A tyrosine on a loop of the target, a YdhG-like domain-containing protein from Actinomycetota, sits among aromatic side chains of the nanobody reviewed here. All structures are computed, and each effect reflects how a predicted interface is rated rather than any measurement.

Target sequence: MRMDKQAAALRDVLAKIDEMPDHERAMAERIHVIVTENIPEVVPKLMYGMPAYALNGKVVCFFQAASKFKTRYSTFGFEEQATLDDGAMWPTSFALTEMTAEVADRITSLVRKAVS

Starting binder, numbered sequentially along the chain: QVQLVESGGGLVQAGGSLRLSCAASGFTFSSNHMAWFRRAPGKEREFVAAISRSGVNMFYTDSVKGRFTISRDHAKNTVSLQMNSLRPEDTAVYYCATGEEDDDFDYWGQGTRVTVSA

Predicted complex (target, then binder):
Amino acid sequence: MRMDKQAAALRDVLAKIDEMPDHERAMAERIHVIVTENIPEVVPKLMYGMPAYALNGKVVCFFQAASKFKTRYSTFGFEEQATLDDGAMWPTSFALTEMTAEVADRITSLVRKAVS
Amino acid sequence: QVQLVESGGGLVQAGGSLRLSCAASGFTFSSNHMAWFRRAPGKEREFVAAISRSGVNMFYTDSVKGRFTISRDHAKNTVSLQMNSLRPEDTAVYYCATGEEDDDFDYWGQGTRVTVSA
């Protein structure tokens, strides 16, 4: 039962990513791989129509494509349970315009920290 | 036991504003995402806006971005939807919703009707 729900949720996420315009799709695909490889227990699901990655029913991070508004930026964001704490202030939402190797490395570091 | 009661609907001219409110009880308010959905005549319910547990993250469907603002008040256990620059296509019954898992809405209010005249 739960495994069937997770399999259906994963299919929905992958279908949503596949529908994206090429530029946003490439970013979403890379994020999907980074998150799922670095958080083995994570459950991909759609949250308000966007790819999201949950642990125990609570979203850790999400990707918001700006496909209708390509003139601005997409967003990679974190929810409250992400342990990104760094003193009294830390970023929880990131603008993305391109998935470079440097961006992917930064996302990997954030994702690992978010669940540490 | 969970109860969600919407209010603030009514008739308004295009370009006008309304503020919807949802009073929540029967659960720990601060533990849940809160959301607004709407159902236009002859259509399925669609997502409008949501706000995270702490209020840090807010999510909007594309057609309402820049016009609608969701907010929550933990002291009053309410979630609100400020609707500005209303359009006839915003005409719908608006529902408040919540659930135990993020984006998994188990509990719904009865709705409040919003009619936007040309």

That tyrosine is target Y48, surrounded by binder H33, F47, A50, F59 and F105. The binder's CDR2 meets target E79 and E80, while its acidic CDR3 runs beside target K45, G57, K58 and V59. Each variant changes the incumbent, the best binder so far, and is compared with it.

The first variant changes S to Y at positions 31 and 52, and D to Y at position 104. The serines graze target K58 and E79 respectively, and the aspartate forms a salt bridge with target K5. Predicted affinity is far lower. The binder cannot be placed reliably, so crowding by the rings and loss of the charge are only possible explanations.

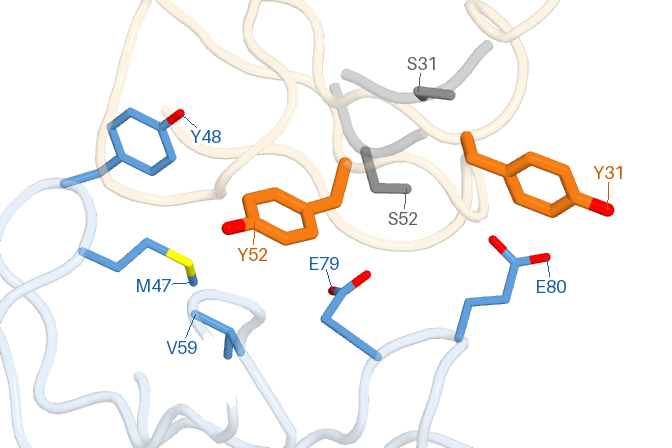
S to Y at positions 31 and 52 near target Y48, E79 and E80, with old side chains gray, new ones orange and target residues blue. Throughout, dashed lines are the polar contacts of just the one model drawn; only those that persist from model to model count as bonds in the text.

Next comes F to N at position 59, where the ring rests against target M47, Y48, M50 and F62. This single change is predicted to be severely damaging, and no dependable complex emerges. A small polar amide is probably a poor cover for this patch of methionines and aromatic rings.

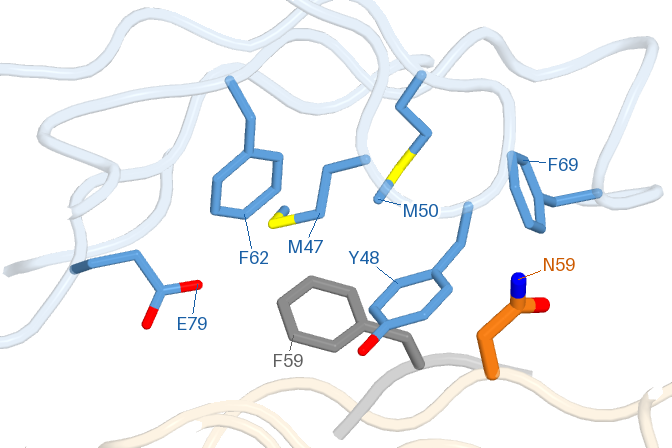
F to N at position 59, with target M47, Y48, M50 and F62.

S to I at position 54 is paired with E to D at position 101. The serine hydrogen-bonds to target E80, and the glutamate lies against target G57. The pair outperforms the start in silico and becomes the incumbent. Binder I54 only brushes E80 and D101 stays on G57, so these contacts do not explain the gain.

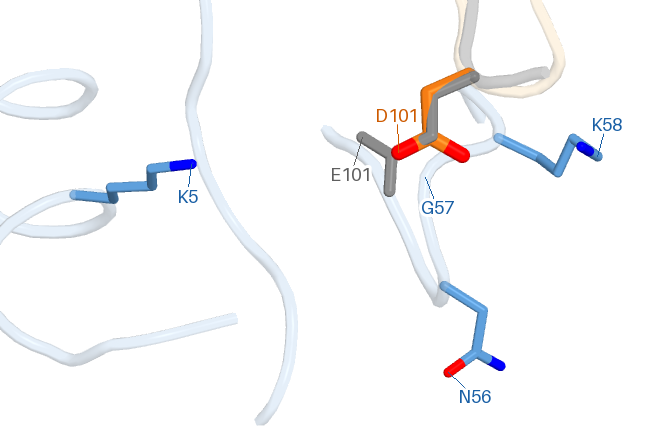
E to D at position 101, near target G57 and K58.

The fourth variant changes D to P at position 101 and D to I at position 103. The former aspartate touches target G57; the latter lies on target M47 and Y48 and hydrogen-bonds to the Y48 backbone. The combination is predicted to be very harmful and yields no trustworthy placement. Proline may distort CDR3, or branched isoleucine may fit badly.

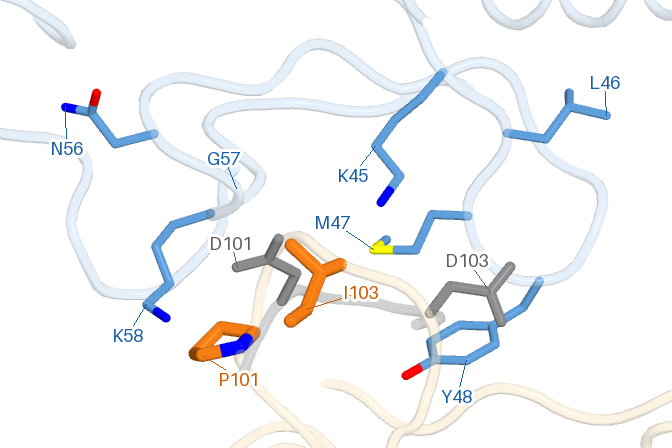
D to P at position 101 and D to I at position 103, laid onto the earlier pose beside target M47, Y48 and G57.

D to T at position 101, beside target G57, comes with D to E at position 102. Binder D102 hydrogen-bonds through its backbone to target K45 and G57, and also bonds to the backbone of target V59. Predicted affinity is much lower. Binder E102 keeps the K45 bond but loses those to G57 and V59, T101 hardly reaches G57, and contacts with target K58 disappear elsewhere. Glutamate may be too long for this site, although the threonine could contribute.

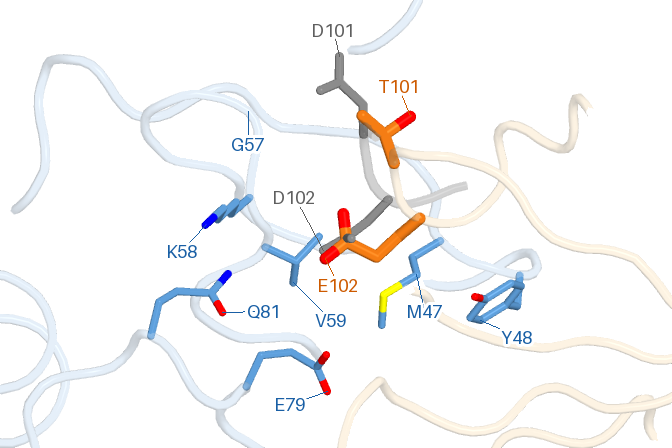
D to T at position 101 and D to E at position 102, with target G57, K58 and V59.

In CDR2, A to V at position 50 joins S to F at position 52 and F to M at position 59. The alanine touches target Y48, the serine skims target E79 and E80, and the phenylalanine covers the hydrophobic patch. This variant badly underperforms in silico, with no reliable geometry. Added bulk and the missing ring at 59 are both plausible causes.

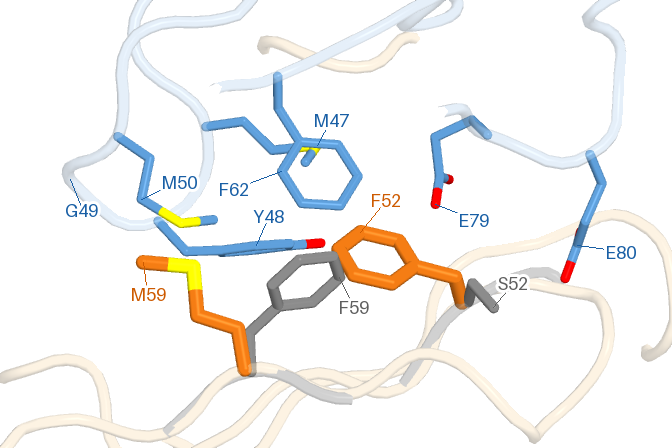
S to F at position 52 and F to M at position 59, laid onto the earlier pose near target Y48, M50, F62 and E79.

The seventh variant changes N to R at position 32, which has no consistent target contact, and D to G at position 103, which meets target M47 and Y48. Together they are predicted to be highly damaging. The complex is too uncertain to show whether the long arginine or the flexible glycine is responsible.

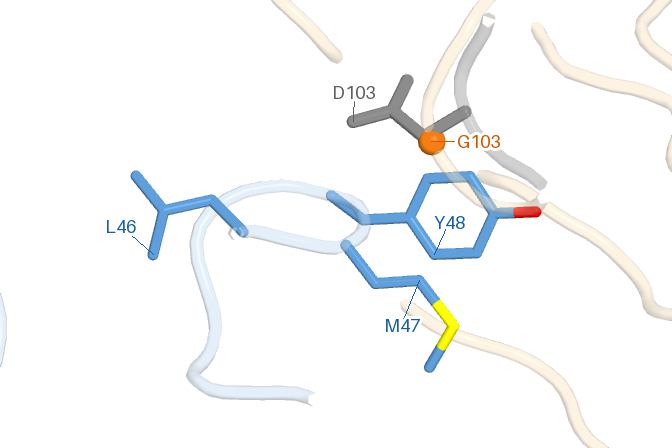
D to G at position 103, beside target M47 and Y48.

D to E at position 101 restores the starting residue against target G57. Predicted affinity is higher, and this becomes the incumbent. The glutamate still touches G57, while binder E100 loses a backbone bond to target K58, so the contacts offer no clear reason. Only I54 now differs from the start, which implies that isoleucine there is itself favored.

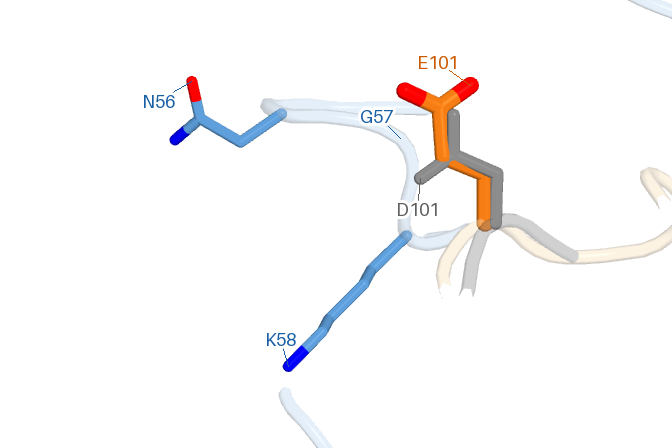
D to E at position 101, with target N56, G57 and K58.

S to K at position 52 is combined with D to I at position 102. The serine now hydrogen-bonds to target E80, and the aspartate to target K45, G57 and V59. The variant is predicted to be very harmful, and its position on the target is unresolved. Isoleucine cannot make side-chain hydrogen bonds, and lysine may be too long despite the acids nearby.

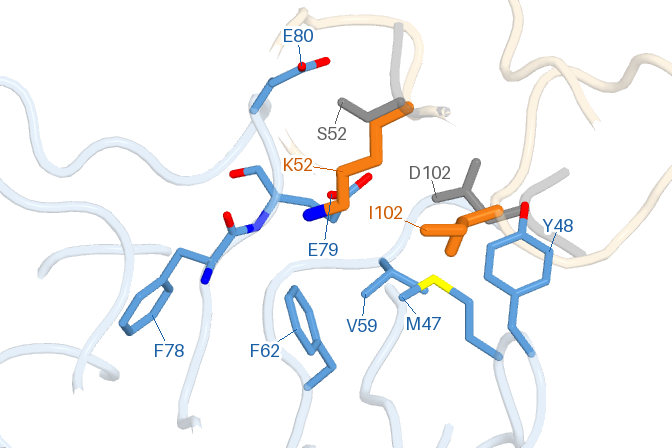
S to K at position 52 and D to I at position 102, laid onto the earlier pose by target V59, E79 and E80.

The tenth variant changes R to K at position 53. The arginine forms a salt bridge with target E79 and a backbone bond to target E80, but also lies against the like charge of target K58. Predicted affinity is far lower, with no credible placement. Since lysine keeps the charge, charge alone seems not to determine what fits here.

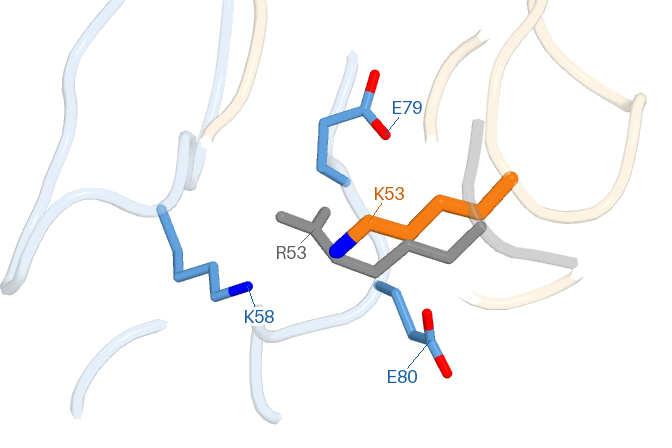
R to K at position 53, among target K58, E79 and E80.

R to G at position 53 comes next, with E to D at position 101 and D to G at position 103. On the target, the arginine meets K58, E79 and E80, the glutamate G57, and the aspartate M47 and Y48. The set is predicted to be advantageous and is carried forward. Binder G53 keeps the backbone bond to E80, D101 touches G57, and G103 makes little contact. Binder S31 and N32 gain hydrogen bonds to K58, and S52 settles against E80. Removing the arginine may free K58 for better partners, though no change is isolated. Glycine at 103 is evidently acceptable in this setting.

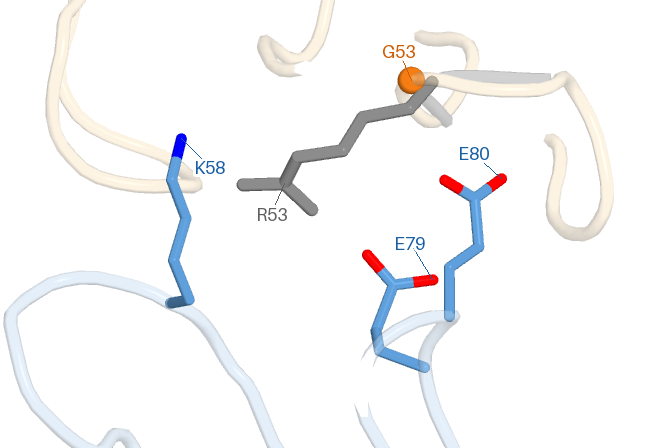
R to G at position 53, among target K58, E79 and E80.

The twelfth variant changes N to M at position 32, N to S at position 57 and D to S at position 102. Binder N32 bonds to target K58, and binder N57 to target E79 and the F78 backbone. The aspartate now adds a salt bridge with K58 to its hydrogen bonds. The variant underperforms heavily in silico. No dependable structure results, perhaps because polar links are weakened across the CDRs at once.

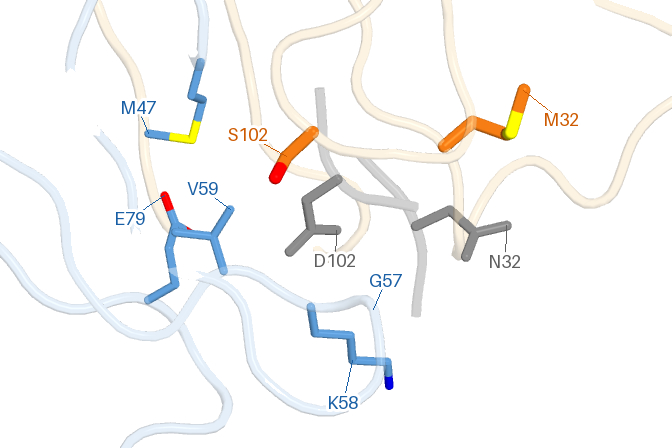
N to M at position 32 and D to S at position 102, near target G57, K58 and V59.

A to E at position 50 accompanies V to K at position 56 and N to H at position 57. The alanine touches target Y48, the valine target E80, and the asparagine target F62, F78 and E79. Predicted affinity is much lower, and the arrangement is uncertain. A charge buried beside Y48 could be costly, as could disturbing the asparagine's hydrogen bonds.

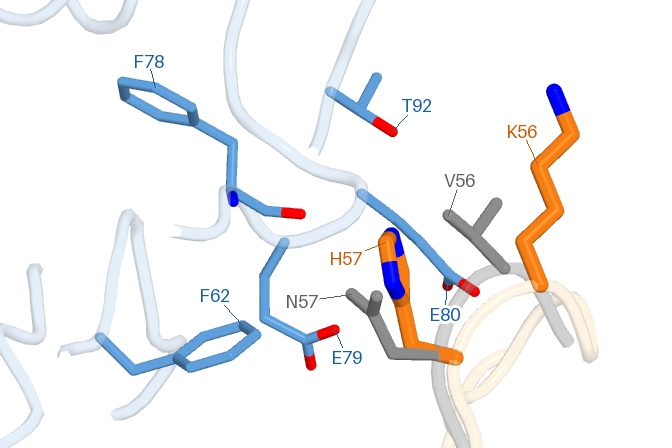
V to K at position 56 and N to H at position 57, laid onto the earlier pose with target F62, F78, E79 and E80.

D to W at position 102 replaces only the aspartate that engages target K45, G57, K58 and V59. It is predicted to be severely damaging, leaving no reliable contacts to inspect. The likely reason, consistent with the other replacements here, is that the site suits a short carboxylate.

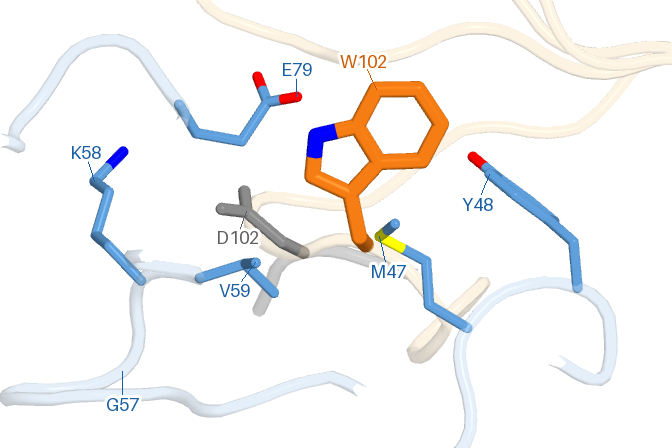
D to W at position 102, with target G57, K58 and V59.

G to N at position 53 is paired with G to L at position 103. The first glycine bonds through its backbone to target E80, and the second grazes target M47 and Y48. Predicted affinity is lower. Binder N53 hydrogen-bonds to E80 and L103 fits against target K45, M47, Y48 and V59, but binder S52 and I54 lose their bonds to E80. The added packing apparently fails to offset a disturbed CDR2.

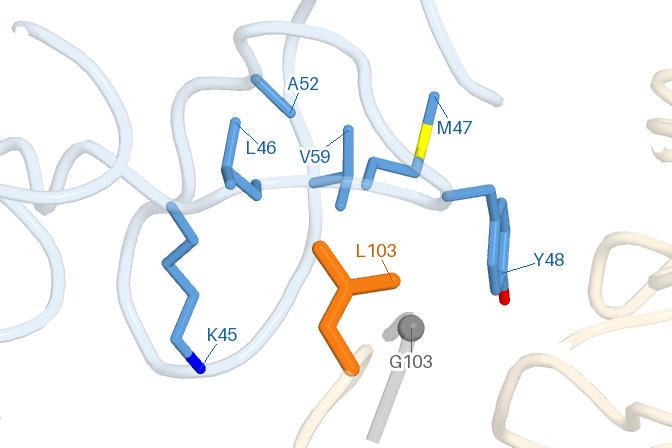
G to L at position 103, beside target K45, M47, Y48 and V59.

I to L at position 54 alters a residue that rests on target E80 and bonds to it through the backbone. The change is predicted to be harmless but brings no gain, so isoleucine stays. Leucine makes the same contacts, suggesting that side-chain branching matters little here.

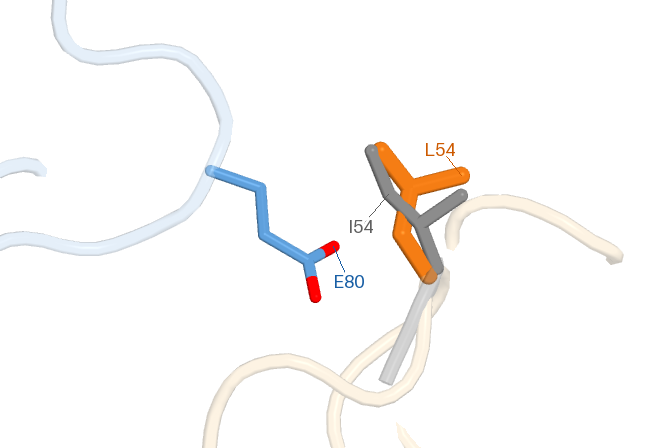
I to L at position 54, beside target E80.

N to Y at position 32 is combined with D to E at position 101. The asparagine hydrogen-bonds to target K58, and the aspartate touches target G57. The pair is predicted to be very harmful. The binder shifts, neither new residue holds a steady contact, and binder G53 and G55 lose their backbone bonds to target E80. Tyrosine's bulk is the likelier cause, since glutamate at 101 is favored in an earlier setting.

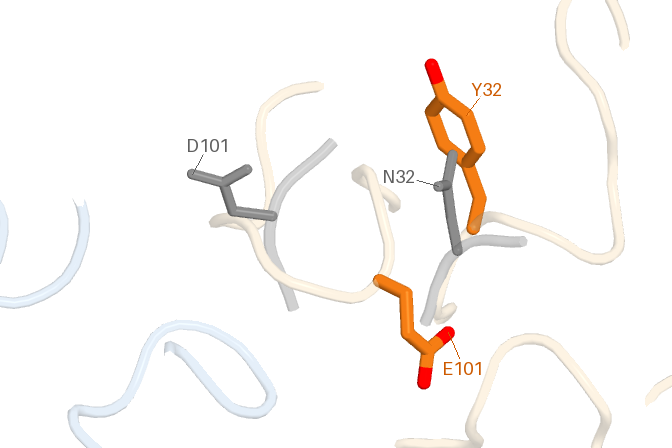
N to Y at position 32 and D to E at position 101, with the old binder laid onto the new pose and no target residue near enough to draw.

The best design overall is the eleventh variant, with a confidently modelled interface and far higher predicted affinity than the start. It carries R to G at position 53, S to I at position 54, E to D at position 101 and D to G at position 103.

Final sequence: QVQLVESGGGLVQAGGSLRLSCAASGFTFSSNHMAWFRRAPGKEREFVAAISGIGVNMFYTDSVKGRFTISRDHAKNTVSLQMNSLRPEDTAVYYCATGEDDGDFDYWGQGTRVTVSA

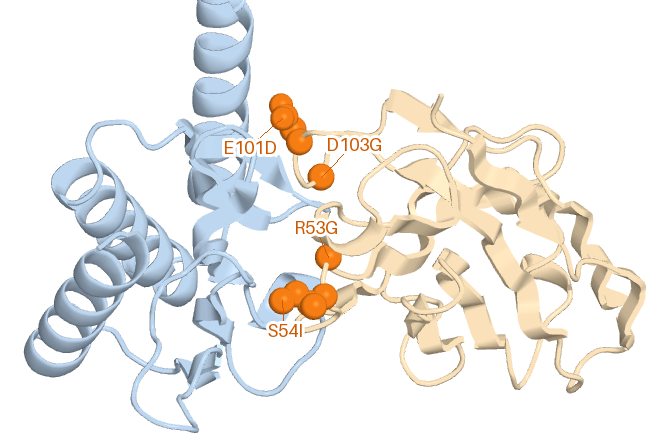
The final complex, with the target pale blue, the binder pale orange and side chains that differ from the start as orange spheres.

The predictions favor a binder that covers the hydrophobic patch around target Y48 with phenylalanine at 59, alongside H33, F47, F105 and a small residue at 50. They favor aspartate at binder position 102 against target K45 and G57 to V59, with asparagine at 32 as a further partner for target K58. At target E79 and E80, they prefer a compact CDR2 that offers backbone hydrogen bonds, with serine at 52, glycine at 53, isoleucine or leucine at 54 and asparagine at 57. Binder position 101 takes either acid depending on its setting, and 103 can do without a side chain.

The clearest things to avoid are asparagine at 59, tryptophan at 102 and lysine at 53. Larger residues at 32, 50 and 52, and other replacements at 102, are also disfavored, though that evidence comes only from combined changes.